Substitutions in a nanobody modeled against UPF0235 protein F2811_03260

The target was UPF0235 protein F2811_03260 from Actinomycetota.

Target sequence, possibly a single domain: MAEALIPVRLGPRSSSERVGEVREGRLVVKVSAPPVDGQANAALCVLLAKRLGVPKSRVSVRRGERSRDKLVAVDGLEQSVADFTLGFG

Starting nanobody, numbered sequentially rather than by an antibody scheme: EVQLVESGGGVVQPGGSLRLSCAASGFSISNFTLYWYRQAAGIERELIASISIDGSTQYVDSVKGRFTISRDNSENTMYLQMNSLRAEDTGLYYCAALGFTEAHGNKLHHYWGQGTLVTVSS

Modelled complex:
């Protein structure tokens, strides 16, 4: 079973939502949701699911639930494909 | 039946151009991230270009600036425009789609084409 792990730097409370560039080894993602009650994490997972073309249920925050620096897991996707699609290296 | 069929490969001189097509049937590409891979003899298959649902593209450094991936959802077809071809671009080119279909029990699937041969030689 393949699983991709994506290091993310999350920017909550943004005026717009986007999957940005990789900076310092982390994918920068902007969400408008505040960083409360998992709202920002849920928005993050939705944006990544859309970019990767996978159902949102396969995307979850593995580590850093309460941190701007997160590790996001994608079930069923190979690391090399995720890295390529998201612009890592 | 789900299929991806590549076409447009051939023999071309260095500096030349080719346009590859990848026609899908049995599903709509509009909900899929699409990929081009290539495989030269004796080398592991290499992911060279991707185009996401939102139109965002990525390329491996060796083709960046020379190859352009695109999609036409109304024709259910993806393309790879290859310019300034070099001998090292010779290989078998595959298209692939990553997606989730209800027809397959809502499982995440990788669909692959059979490949089209590109030969760059003088």
């Amino acid at each position: 079973m393949a699983e991709a792990l994506i290091p993310v730097r999350l920017g909550p409370r943004s005026s717009s939502e986007r999957v940005g560039e990789v900076r310092e080894g982390r994918l920068v993602v902007k969400v408008s949701a505040p960083p409360v009650d998992g709202q920002a994490n849920a928005a993050l997972c939705v944006l990544l699911a859309k970019r990767l073309g996978v159902p949102k249920s396969r995307v979850s925050v593995r580590r850093g639930e309460r941190s701007r620096d997160k590790l996001v897991a994608v079930d069923g996707l190979e690391q090399s494909v995720a890295d390529f699609t998201l612009g890592f290296g | 039946e789900v299929q991806l069929v590549e076409s447009g490969g051939g023999v071309v001189q260095p500096g030349g151009s080719l346009r590859l097509s990848c026609a899908a049937s049995g599903f709509s590409i509009s909900n899929f991230t699409l990929y081009w891979y290539r495989q030269a003899a004796g080398i592991e298959r290499e992911l060279i270009a991707s185009i996401s649902i939102d139109g965002s593209t990525q390329y491996v450094d060796s083709v960046k600036g020379r190859f352009t991936i695109s999609r036409d959802n109304s024709e259910n077809t993806m393309y790879l425009q290859m310019n300034s071809l070099r001998a090292e671009d010779t290989g078998l080119y595959y298209c692939a789609a990553l997606g989730f279909t209800e027809a397959h029990g809502n499982k995440l699937h990788h669909y692959w084409g059979q490949g089209t041969l590109v030969t760059v030689s003088s």

All structures and effects on binding described here were estimated by computation, and none has been tested experimentally.

1. Asp54Ser replaced an aspartate in the binder's CDR2 that lay against target Arg51 and formed a salt bridge with it. The substitution was predicted to be strongly deleterious, and the starting design was retained. The variant could not be placed reliably on the target. Serine is shorter and uncharged, so the likely cost was the loss of a negative partner for the arginine.

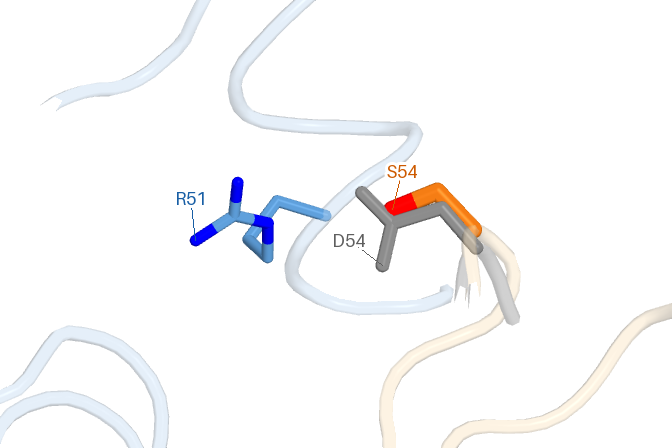
Asp54Ser beside target Arg51, with the old side chain gray, the new one orange and the target blue. Dashes in these pictures mark polar contacts in a single prediction; the text goes by what most predictions agree on, which may be fewer bonds.

2. Thr33Trp/Leu98Ile changed a CDR1 threonine that hydrogen-bonded to the backbone of target Leu52 and a CDR3 leucine that rested on target Leu77. The calculation disfavored the pair. No dependable binding geometry emerged, and either the bulk of tryptophan or the altered branching of isoleucine could have been responsible.

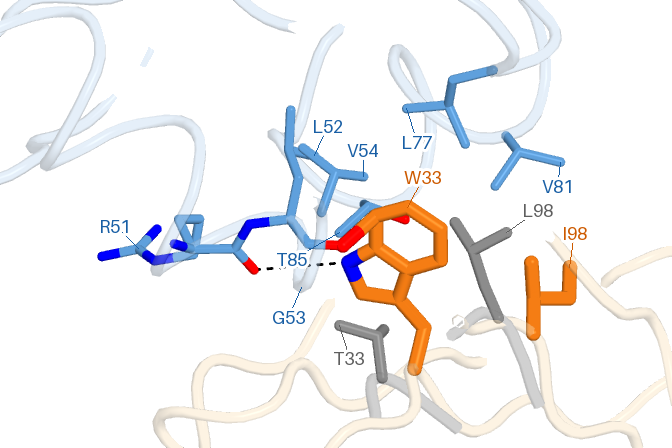
Thr33Trp/Leu98Ile with target residues including Leu52, Gly53 and Leu77.

3. Leu108Phe put an aromatic ring in CDR3, where leucine had contacted target Gly76. It was predicted to be neutral and was not kept. The phenylalanine reached target Val54 and Leu77 as well as Gly76, a reminder that a wider footprint need not improve predicted binding.

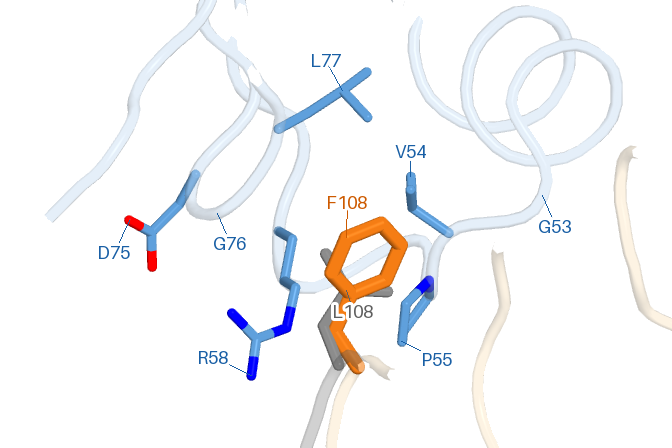
Leu108Phe near target Val54, Gly76 and Leu77.

4. Thr33Trp, now on its own, replaced the threonine bonded to the backbone of target Leu52. It was predicted to destabilize the complex. The pose was again uncertain, so tryptophan was sufficient to cause trouble without any change at binder position 98. Its large ring probably did not fit so close to the target's main chain.

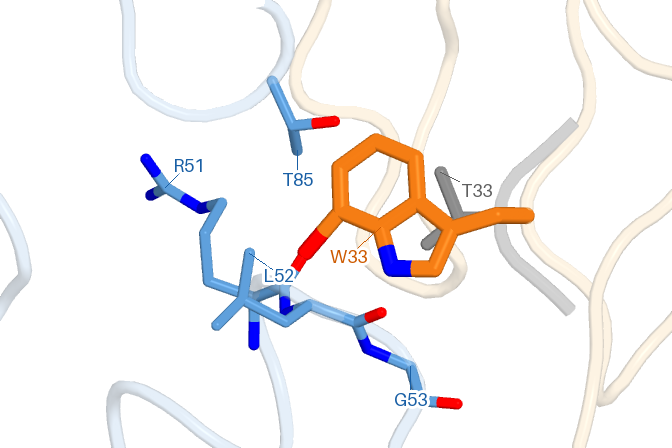
Thr33Trp with target Arg51, Leu52, Gly53 and Thr85.

5. Gln58Arg exchanged a CDR2 glutamine that lay across target Phe84 and Thr85 for a longer, positively charged residue. The variant was disfavored by the calculation. With no trustworthy pose, its contacts could not be read, though arginine may have been too large for the space beside this target helix.

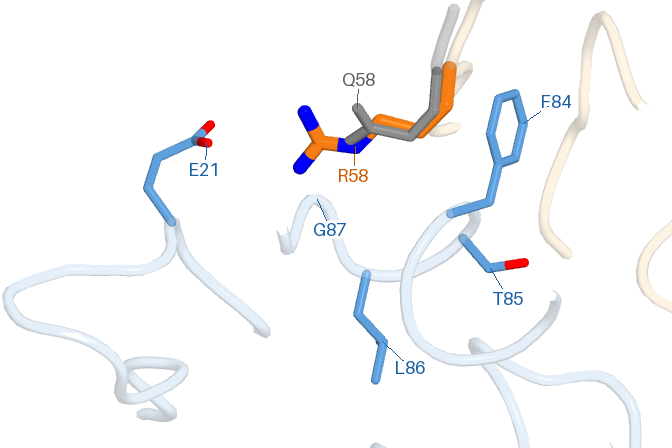
Gln58Arg near target Phe84, Thr85 and Gly87.

6. Ser56Ile altered a CDR2 serine that touched target Arg51. This was predicted to be beneficial, and the variant became the best design so far. Isoleucine still contacted Arg51, while binder Ser52 lost its hydrogen bond to that residue's backbone. Arginine has a hydrocarbon stem beneath its charged tip, and better nonpolar packing against it may have outweighed the lost bond.

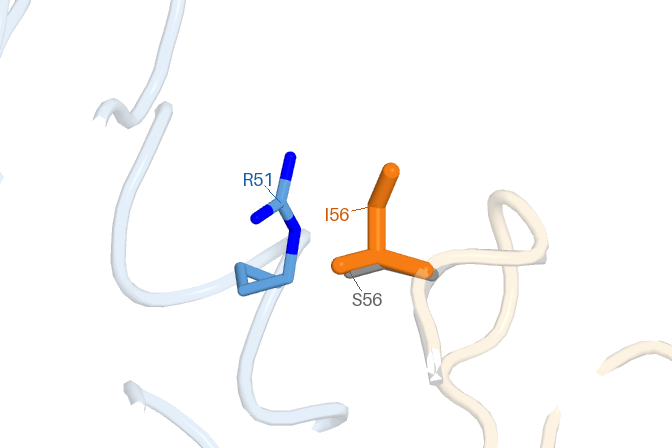
Ser56Ile beside target Arg51.

7. Gly105Pro changed a CDR3 glycine that had no persistent contact with the target. The calculation strongly favored it, and it was carried forward with Ile56. Proline itself only grazed target Pro55, but nearby contacts shifted: binder Leu108 gained target Pro55 and Arg58 while leaving Leu77, and binder Phe100 left target Arg58. Because proline restricts the backbone where glycine frees it, the benefit plausibly came from holding the loop in a suitable shape.

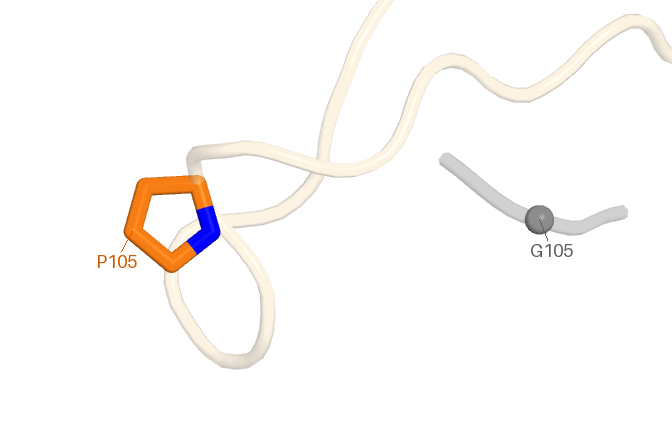
Gly105Pro, with the old binder laid onto the new pose and no target residue close enough to draw.

8. Leu98Phe enlarged the CDR3 leucine that sat against target Leu77. Relative to the best design so far, it was predicted to be deleterious. The ring contacted target Val81 in place of Leu77, which suggested that shape mattered here as well as hydrophobicity.

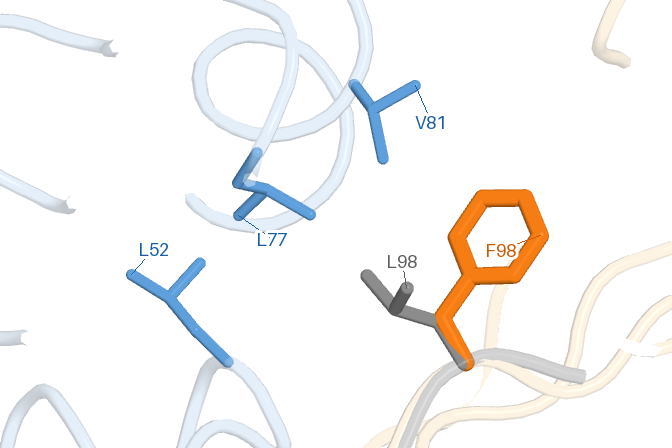
Leu98Phe with target Leu52, Leu77 and Val81.

9. Thr33Ile removed the hydroxyl from a threonine that by now hydrogen-bonded to the backbone of both target Leu52 and Gly53. The complex was predicted to be destabilized. Isoleucine touched the same residues without those bonds, binder Leu98 lost target Leu77, and binder Leu108 lost target Pro55 and Arg58. The larger side chain may have nudged CDR3 away from its partners.

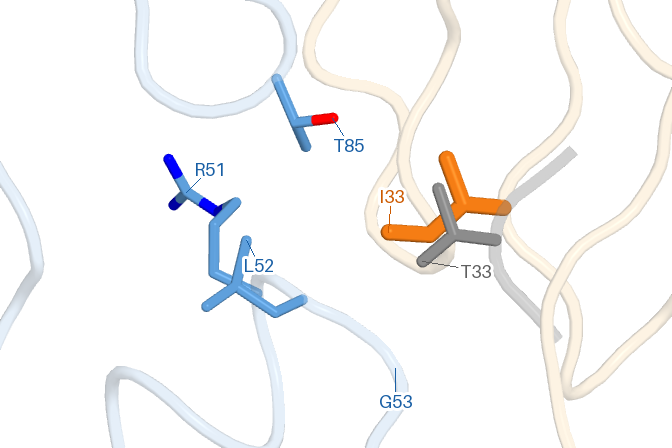
Thr33Ile near target Leu52 and Gly53.

10. Ser52Gly removed a small CDR2 side chain that leaned on target Arg51. The calculation disfavored the change. Glycine made no lasting contact with the target, so the penalty probably reflected lost packing around the arginine, perhaps together with a looser loop.

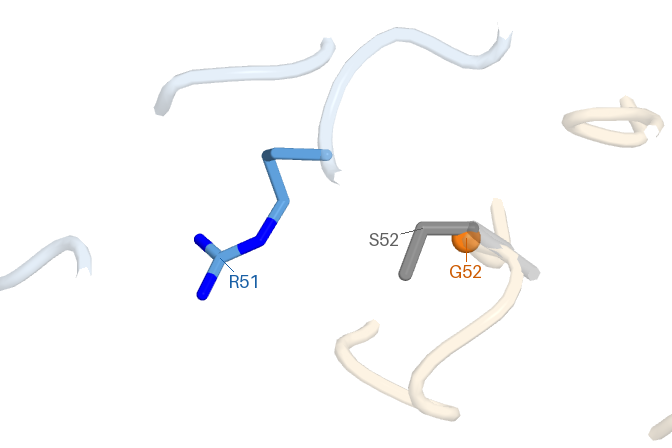
Ser52Gly beside target Arg51.

11. Ser52Lys/Ile56Trp enlarged two binder residues that both contacted target Arg51. Together they were predicted to be strongly deleterious. The model settled on no reliable arrangement. Lysine might have repelled the arginine and tryptophan might have crowded it, but their effects could not be separated.

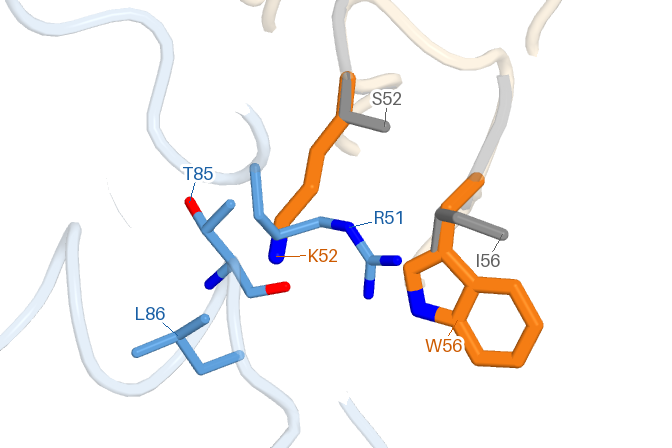
Ser52Lys/Ile56Trp laid onto the earlier design's pose, with target Arg51, Thr85 and Leu86.

12. Gly99Leu added a side chain at a CDR3 position that only brushed target Gly53. It was predicted to destabilize the complex. Leucine found no steady partner, yet the interface rearranged. Binder Thr33 gained a hydrogen bond to the backbone of target Arg51, and target Arg58 gained packing from binder Phe100 and a hydrogen bond from the backbone of binder Pro105. Meanwhile, binder Tyr35 lost its hydrogen bond to target Thr85, and binder Leu98 and Leu108 lost target Leu77 and Val54, respectively. The losses apparently mattered more than the gains.

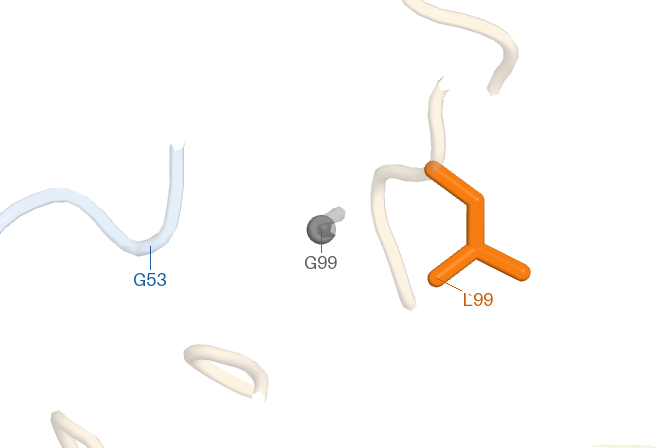
Gly99Leu beside target Gly53.

13. Thr33Ile/Leu98Pro replaced the threonine bonded to the backbone of target Leu52 and Gly53, along with the leucine on target Leu77. This combination was disfavored by the calculation. Isoleucine contacted target Leu52, Gly53 and Thr85, whereas proline only skimmed Gly53. Binder Tyr35 lost its hydrogen bond to target Thr85, and binder Phe100 and Leu108 lost target Val54 and Pro55, respectively. Thr33Ile had already been disfavored alone, so proline's share was unclear.

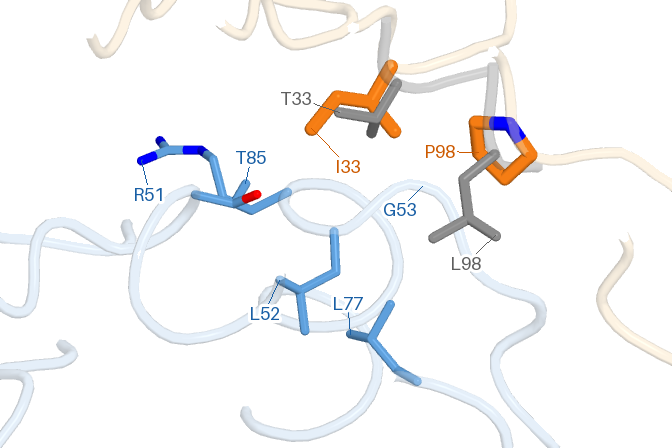
Thr33Ile/Leu98Pro with target Leu52, Gly53, Leu77 and Thr85.

14. Thr33Val/Ser52Thr changed the same backbone-bonded threonine and the serine against target Arg51. The pair was predicted to stabilize the complex, and both substitutions entered the best design so far. Valine rested on target Leu52, the new threonine kept the Arg51 contact, and binder Gln58 gained target Gly87. Valine is close to threonine in size, and the extra methyl at position 52 may have improved packing, but neither was tested alone. In this setting, the hydrogen bonds from position 33 appeared dispensable.

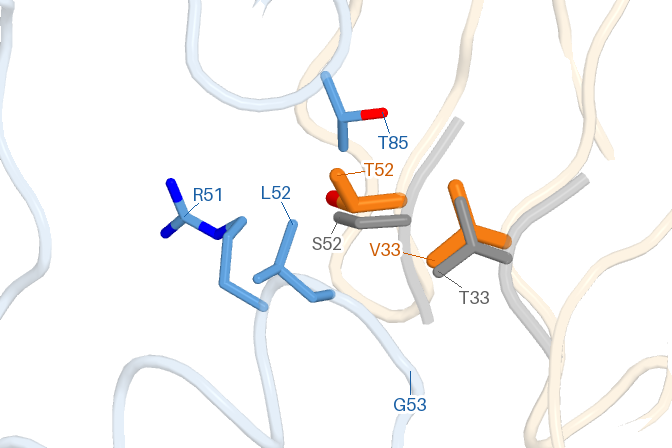
Thr33Val/Ser52Thr with target Arg51, Leu52, Gly53 and Thr85.

15. Gln58Lys/Phe100Tyr altered the glutamine on target Phe84, Thr85 and Gly87 and the CDR3 phenylalanine on target Gly53, Val54 and Pro55. The predicted effect was neutral, and neither was adopted. Lysine kept Phe84 and Gly87 but not Thr85, while tyrosine preserved the ring's contacts. Both positions seemed to tolerate these replacements, although opposing effects could have canceled.

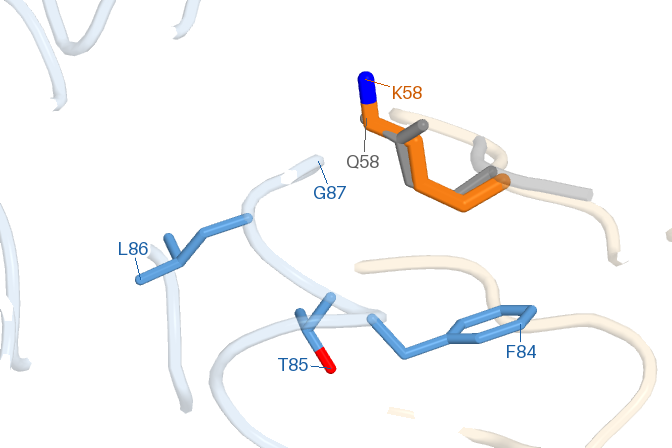
Gln58Lys with target Phe84, Thr85, Leu86 and Gly87.

16. Val33Ile/Gln58Phe enlarged the valine on target Leu52 and the glutamine on target Phe84, Thr85 and Gly87. The calculation strongly disfavored this variant. No credible pose was available to explain why. Isoleucine at position 33 had fared poorly before, and a rigid ring at position 58 may have added to the crowding.

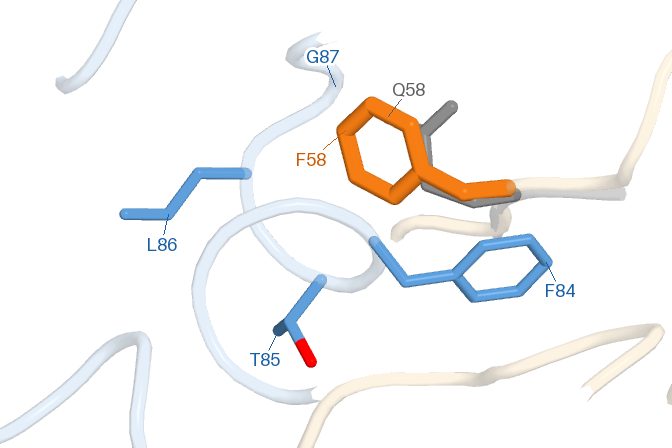
Gln58Phe with target Phe84, Thr85, Leu86 and Gly87.

17. Tyr35Thr shortened a CDR1 tyrosine that pressed against target Val81 and hydrogen-bonded to target Thr85. It was predicted to destabilize the complex greatly. Threonine had no sustained target contact, and binder Gln58 lost target Gly87, although binder framework residue Leu47 picked up Val81. A hydroxyl on so short a side chain presumably could not span the gap.

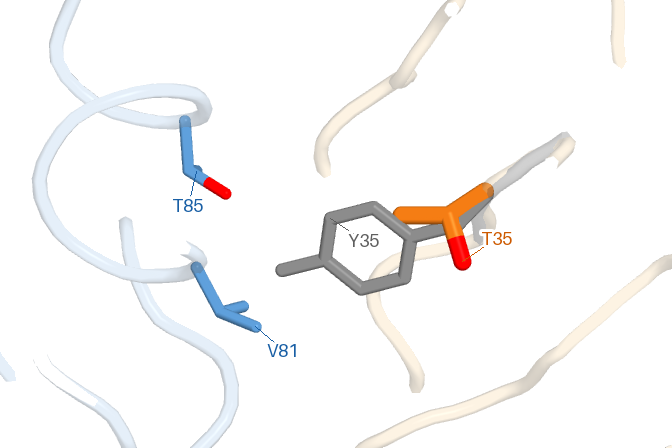
Tyr35Thr with target Val81 and Thr85.

18. Tyr35Asn put an amide in place of the same tyrosine, the partner of target Val81 and Thr85. The substitution was predicted to be deleterious. Asparagine also failed to hold a target contact; binder Val60 gained target Phe84, and binder Gln58 again lost target Gly87. Both replacements suggested that polarity could not stand in for the reach and packing of tyrosine's ring.

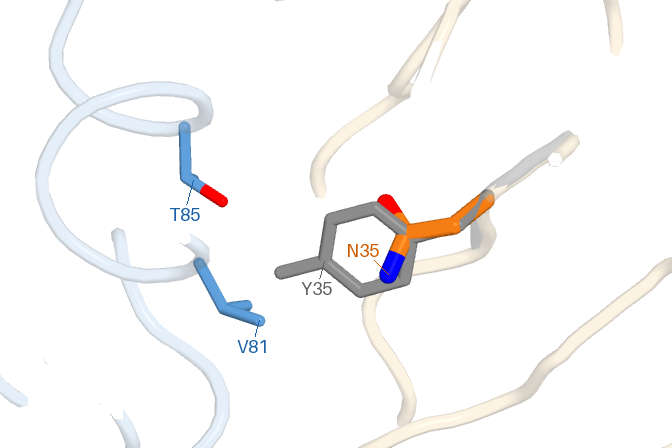
Tyr35Asn with target Val81 and Thr85.

19. Ile53Thr/Asn106Ser changed a CDR2 isoleucine lightly touching target Lys50 and Gly53 and a CDR3 asparagine lightly touching target Pro55, Ser57 and Arg58. The pair was predicted to be neutral and was not kept. Threonine still grazed Lys50, serine grazed Pro55 and Arg58, and binder Gln58 lost target Gly87. Such glancing contacts probably contributed little.

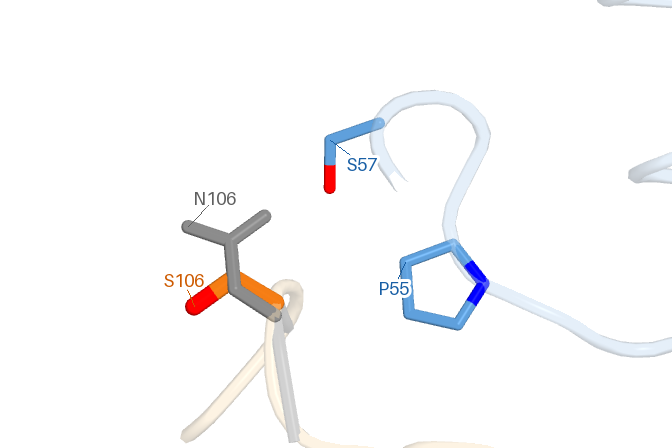
Asn106Ser near target Pro55 and Ser57.

The best design overall was variant 14, which carried Thr33Val/Ser52Thr/Ser56Ile/Gly105Pro. The calculation strongly favored it over the start, and its interface was modeled with confidence.

Final sequence: EVQLVESGGGVVQPGGSLRLSCAASGFSISNFVLYWYRQAAGIERELIASITIDGITQYVDSVKGRFTISRDNSENTMYLQMNSLRAEDTGLYYCAALGFTEAHPNKLHHYWGQGTLVTVSS

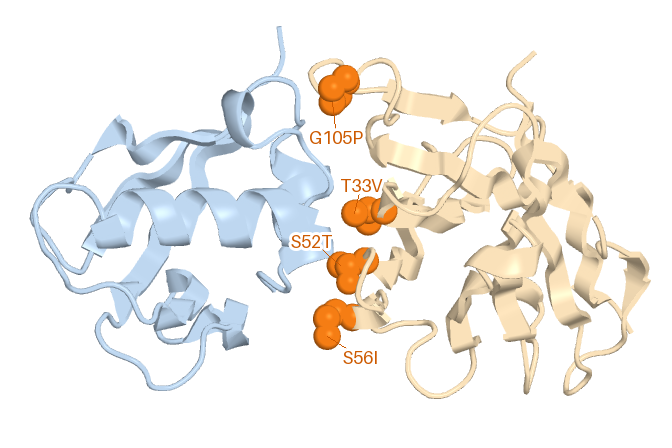
The final complex, with the target pale blue, the binder pale orange and side chains that differ from the start as orange spheres.

Around target Arg51, the predictions favored a negative charge at binder Asp54, supported by compact side chains at positions 52 and 56. Threonine at 52 was favored jointly with valine at 33, which sat on target Leu52. Isoleucine at 56 was favored on its own, although it was not among the final model's main contacts.

Along the target helix bearing Val81, Phe84 and Thr85, the predictions favored binder Tyr35, which supplied both a ring for packing and a hydrogen bond. Binder Leu47, Ser50 and Gln58 covered Phe84, with lysine apparently tolerated at 58. In CDR3, they favored proline at 105, glycine at 99 and leucine at 98, and retained an aromatic ring at 100 and a hydrophobic residue at 108 against the target loop containing Val54 and Pro55.

The changes to avoid, by these predictions, were removing the charge at binder position 54, shortening Tyr35, stripping the side chain from 52, and combining lysine at 52 with tryptophan at 56. Added bulk was also disfavored as isoleucine or tryptophan at 33, arginine at 58, phenylalanine at 98 and leucine at 99.